# Mutating a helical minibinder against a DUF6455 protein

A tryptophan, the bulkiest of the amino acids, lay beside a phenylalanine in the helical site examined here. The target was a DUF6455 domain-containing protein from Rhodobacterales, and the binder an 84-residue minibinder. All structures and binding outcomes below were predicted by computation, and none was measured.

Target sequence: MTNILKLGHPERHFWLTRSVARVMGLNLSECIHSGHLSAQDYSAMVTHCRTCAHADACERWLARQFDESETGPKDCVNADILCQLRQKTSRRRPS

Starting binder: NRIRRILRQVRRLARRARRLADRKRTRSARQLLALAEAALRRAERLFRIAERGGGDPAVMADIEDQLNGIRDFVTFLVILLAQQ

The target's aromatic pair, F14 and W15, had E11, R18 and R22 as charged neighbours. The binder faced this site mainly with its third helix. Each candidate was built on, and compared with, the best design so far, called the template.

## F73S and F76M

The first candidate changed two phenylalanines in the binder's third helix. F73 had packed against target E11 and F14, and F76 against P10, F14, S43 and V46. As a result of F73S and F76M, predicted affinity fell sharply. No reliable binding pose emerged. Stripping both rings from around F14 probably removed much of the hydrophobic contact, though the two effects could not be separated.

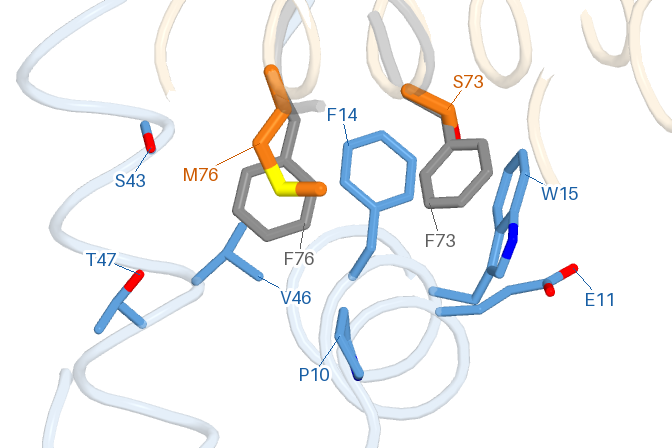
F73S and F76M overlaid on the template's pose near target P10, E11, F14, W15, S43, V46 and T47, with old side chains gray, new ones orange and target residues blue. Only one of the repeated predictions is pictured each time, with dashes for its possible hydrogen bonds; the text follows the consensus of the predictions, so the two can differ.

## M60Q

M60, also in the third helix, had made no lasting contact with the target. With M60Q installed, the design was predicted to be a superior binder, and it became the template. The glutamine likewise stayed clear of the target, so contacts did not explain the gain.

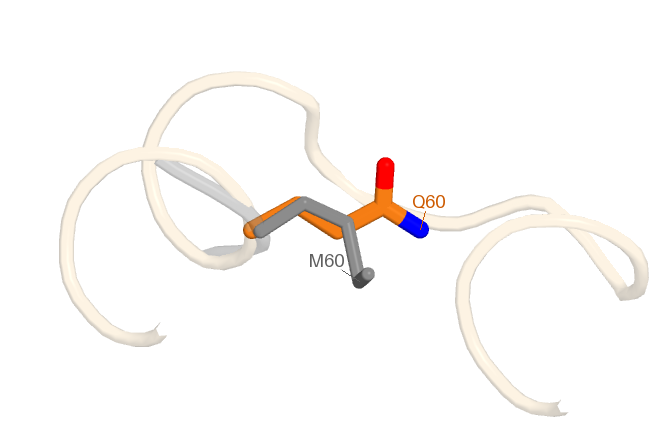
M60Q, with no target residue close enough to draw.

## F76S

This candidate altered F76 alone, replacing the ring that lay against target P10, F14, S43 and V46. The F76S binder was computed to underperform the template by a wide margin. It could not be placed on the target with confidence, presumably because a small, polar serine left this largely nonpolar patch uncovered.

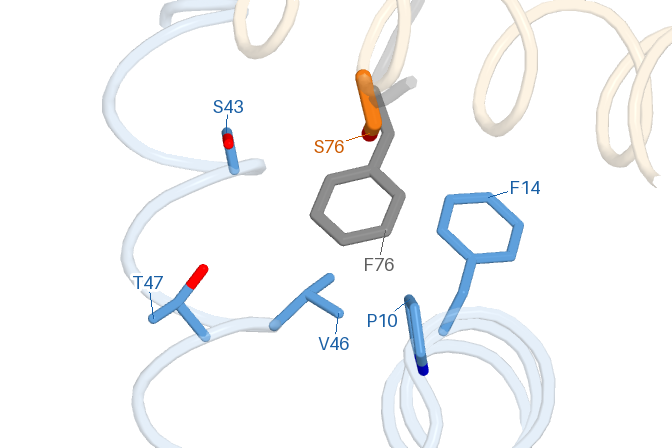
F76S overlaid on the template's pose, beside target P10, F14, S43, V46 and T47.

## F76L

Leucine was next substituted for the same ring. In silico, the F76L variant's affinity declined relative to the template. L76 still met target F14, S43 and V46 but missed P10, while the backbone of binder D65 gained a hydrogen bond to target R18. Leucine apparently supplied the hydrophobicity of phenylalanine without its reach.

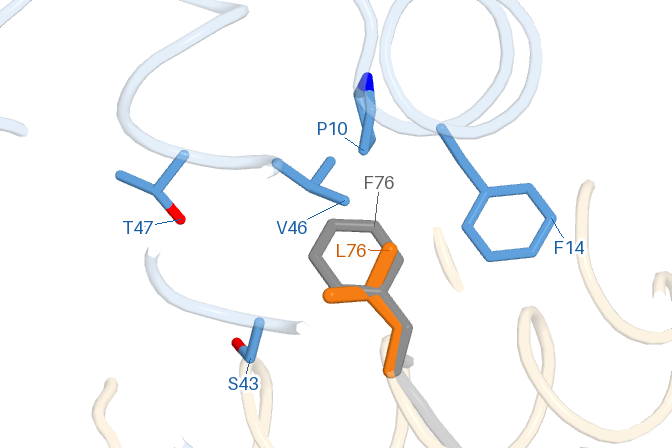
F76L beside target P10, F14, S43, V46 and T47.

## Q31R and F47Y

Q31 and F47 lay in the binder's second helix, neither in regular contact with the target. With Q31R and F47Y made, predicted binding was comparable, and the template was retained. The new side chains also stayed off the interface, consistent with the lack of effect.

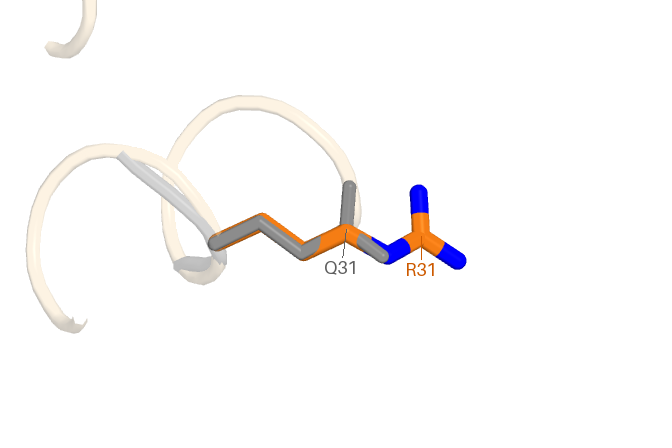
Q31R, with no target residue within drawing range.

## F47Y and G53F

F47Y was then paired with a mutation at G53, a binder loop residue that also lacked a stable target contact. Per the model, the pair probably impaired recognition of the target. Neither replacement engaged it. The loop may have needed glycine's backbone freedom, but G53F was never tested alone.

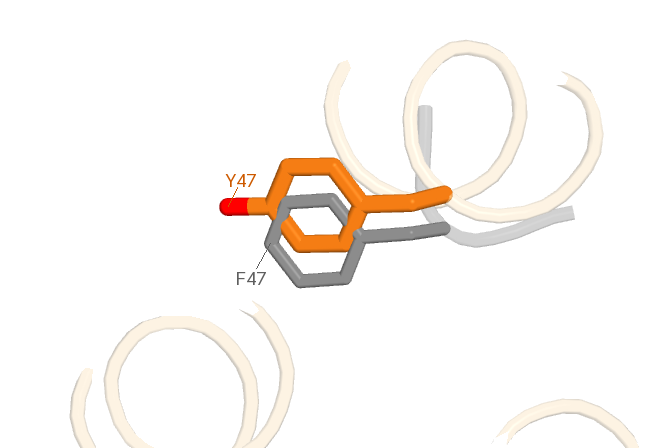
F47Y, with no target residue near enough to show.

## G69L and I70Y

In the third helix, G69 had grazed target F14, W15 and R18, and I70 had rested on W15. As a result of G69L and I70Y, computed affinity dropped steeply. L69 packed against F14 and R18, but Y70 lost hold of W15, and binder D65 lost a salt bridge it had made to target R18 in the template. The added bulk may have kept the helix from seating closely.

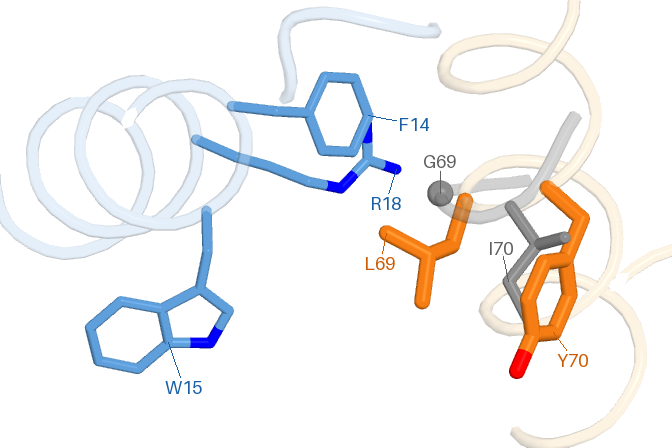
G69L and I70Y beside target F14, W15 and R18.

## N68H and Q84Y

Binder N68, in the third helix, had packed against target S29, whereas the terminal Q84 had no consistent partner. With N68H and Q84Y installed, the design was expected to be a far inferior binder. H68 only brushed target R18 and S29, Y84 reached T2, and the bridge from binder D65 to target R18 disappeared. The new peripheral contact seemingly could not offset disruption near the arginine.

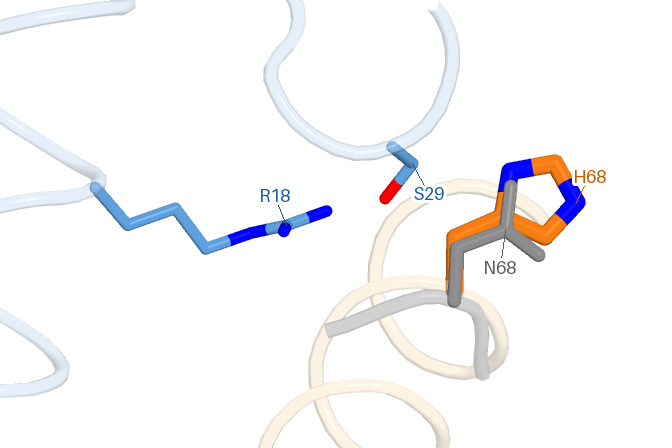
N68H beside target R18 and S29.

## F76Y

This mutation added a hydroxyl to the binder ring that covered target P10, F14, S43 and V46. The F76Y binder was predicted to perform like the template and was not adopted. Y76 preserved that packing and hydrogen-bonded to target T47 and R50, while the binder's D65 backbone bonded to target R18. The new bonds may merely have repaid the cost of taking polar groups out of water.

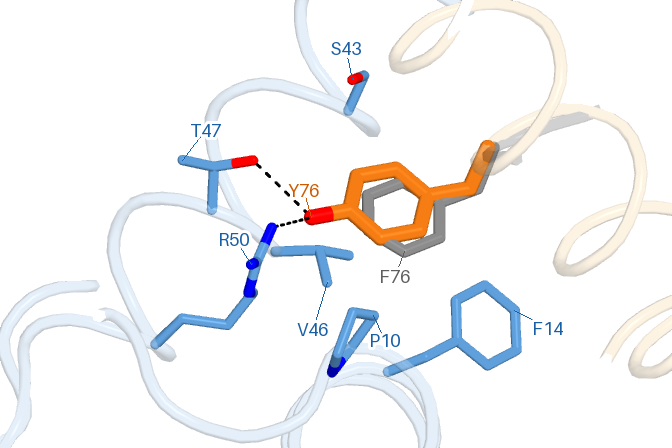
F76Y beside target P10, F14, S43, V46, T47 and R50.

## Q31R and G54P

Q31R returned alongside a mutation at binder loop residue G54; neither original residue had held a target contact. In silico, the variant's affinity improved over the template, and both mutations were carried forward. Neither new residue engaged the target, and binder R18 ceased packing against target P10. Proline may have stiffened the loop, although its contribution was not isolated.

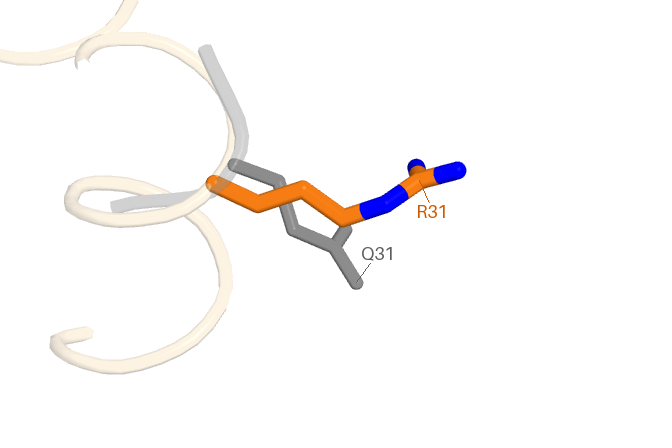
Q31R, with no target residue close enough to appear.

## F76Y with R31 and P54 in place

On the updated template, F76 still lay against target P10, F14, S43 and V46. When F76Y was made here, predicted binding was again comparable, and phenylalanine stayed. Tyrosine reproduced the packing and its hydrogen bonds to T47 and R50, suggesting that the ring mattered more than the hydroxyl.

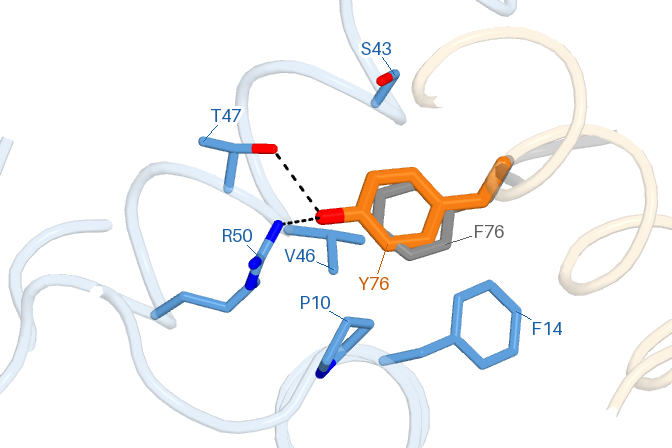
F76Y on the updated template, beside target P10, F14, S43, V46, T47 and R50.

## G69P and L80M

Binder G69 had lightly touched target F14, W15 and R18, while L80, farther along the helix, had packed against P10. Per the model, G69P with L80M probably impaired recognition severely. P69 pressed against W15 and R18, M80 left P10 and merely skimmed S43 and R50, and binder D65 lost its bridges to both target R18 and R22. Proline may have crowded or distorted the helix, though L80M could also have contributed.

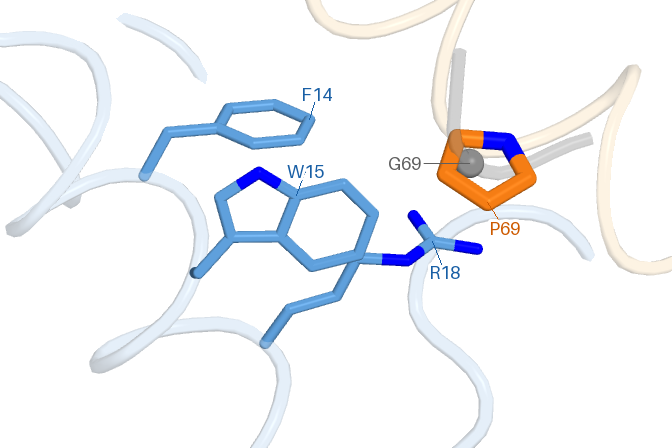
G69P beside target F14, W15 and R18.

## R15N and F73R

R15, in the binder's first helix, had formed a salt bridge with target E11, and F73 had packed against E11 and F14. As a result of R15N and F73R, predicted affinity decreased greatly. No dependable pose was found. The pair removed a charge partner and an aromatic ring together, and arginine was probably a poor substitute against F14.

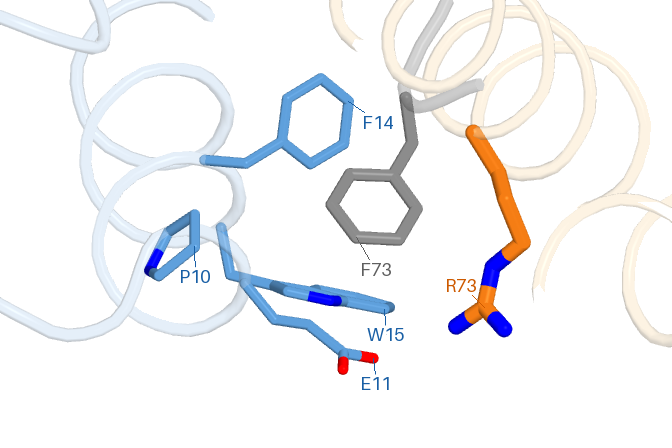
F73R beside target P10, E11, F14 and W15.

## D65E and I79N

In the binder's third helix, D65 had bridged target R18 and R22, and I79 had packed against A39 and S43. With D65E and I79N installed, the model indicated a much inferior binder. E65 kept both bridges, N79 traded its packing for a hydrogen bond to S43, and binder R18 regained target P10. Lost nonpolar contact at position 79 was the likelier cause, although the longer acid was not tested separately.

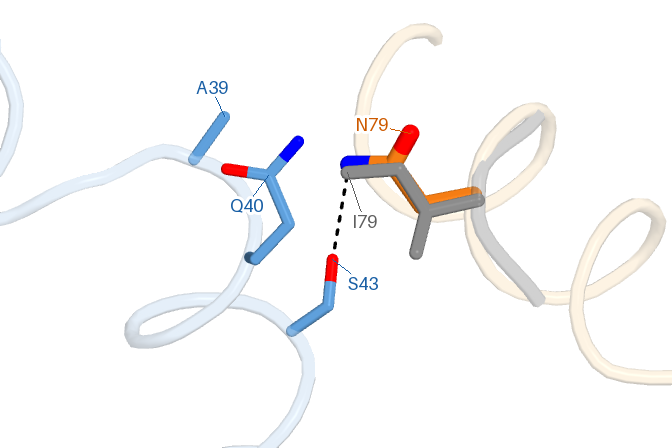
I79N beside target A39, Q40 and S43.

## L40E and F47Y

Neither L40 nor F47, both in the binder's second helix, had made sustained contact with the target. The binder carrying L40E and F47Y was predicted to outperform the template, and it took that role. Both new residues remained off the interface, but contacts shifted elsewhere. Binder L35 packed against target H9 and the D65 backbone bonded to target R18, while the links from binder R15 to target E11 and binder L80 to target P10 were lost. The pair may have acted indirectly, by adjusting how the helices sat.

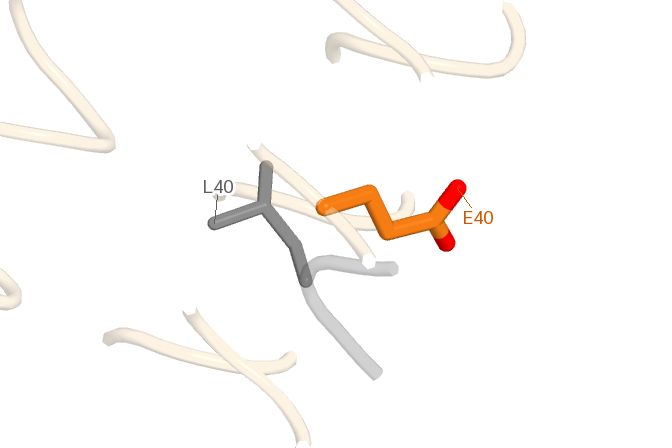
L40E with the old binder overlaid on the new pose and no target residue close enough to draw.

## D72I

D72, in the binder's third helix, had packed against target F14 and Y42, formed a salt bridge with R18 and hydrogen-bonded to S29. In silico, the D72I variant's affinity declined drastically relative to the template. It yielded no trustworthy pose. Isoleucine could make neither polar interaction, which probably left R18 and S29 poorly satisfied.

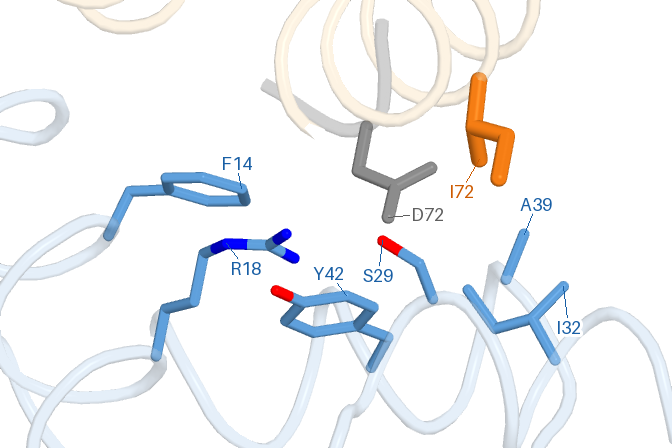
D72I overlaid on the template's pose, beside target F14, R18, S29, I32, A39 and Y42.

## R42L and G69E

R42, in the binder's second helix, had formed a salt bridge with target E11, and G69 had lain just within reach of F14, W15, R18 and S29. With R42L and G69E made, binding was expected to be far poorer. The complex could not be modelled confidently. Loss of the bridge, crowding by glutamate, or both could have been responsible.

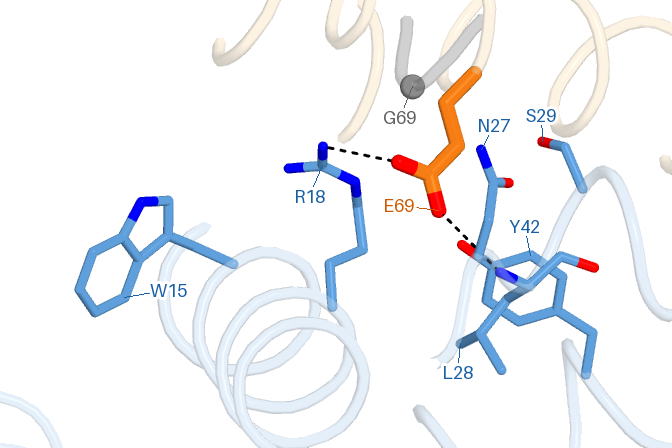
G69E beside target W15, R18, N27, L28, S29 and Y42.

## The resulting design

The best design carried Q31R, L40E, F47Y, G54P and M60Q. It had a confidently modelled interface and was predicted to bind far better than the starting binder, although none of these residues steadily contacted the target.

Final binder: NRIRRILRQVRRLARRARRLADRKRTRSARRLLALAEAAERRAERLYRIAERGPGDPAVQADIEDQLNGIRDFVTFLVILLAQQ

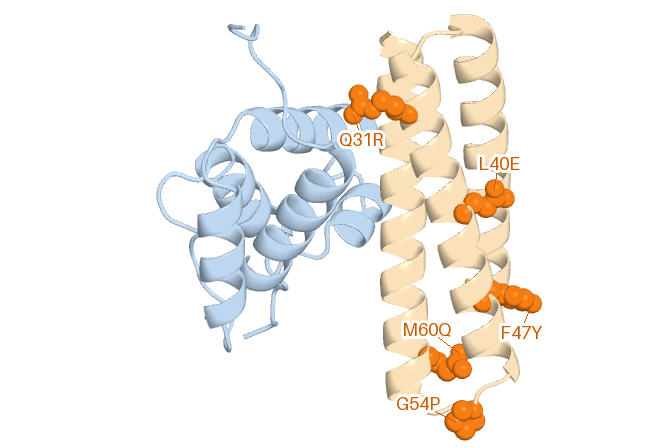
The final complex, with the target pale blue, the binder pale orange and side chains differing from the start shown as orange spheres.

## What the target wanted from a binder

The predictions favored a helix presenting nonpolar side chains around target F14. Binder position 76 needed an aromatic ring, with phenylalanine and tyrosine equivalent, leucine weaker and serine far weaker. F73 against F14, I70 against W15 and I79 against A39 and S43 completed this surface, although these were mutated only in pairs.

The predictions also favored complementary charges. Binder D72 paired with target R18 and S29, binder D65 with target R18 and R22, and binder R42 with target E11. Glycine appeared safest at position 69, since every candidate with a larger residue there fared much worse, albeit always with a second mutation.

The changes to avoid were shrinking the ring at 76, making position 72 hydrophobic and, less certainly, crowding position 69 or making 73 or 79 polar. Extra hydrogen bonds alone brought no predicted benefit, and every gain came from mutations outside the contact surface that left this core intact.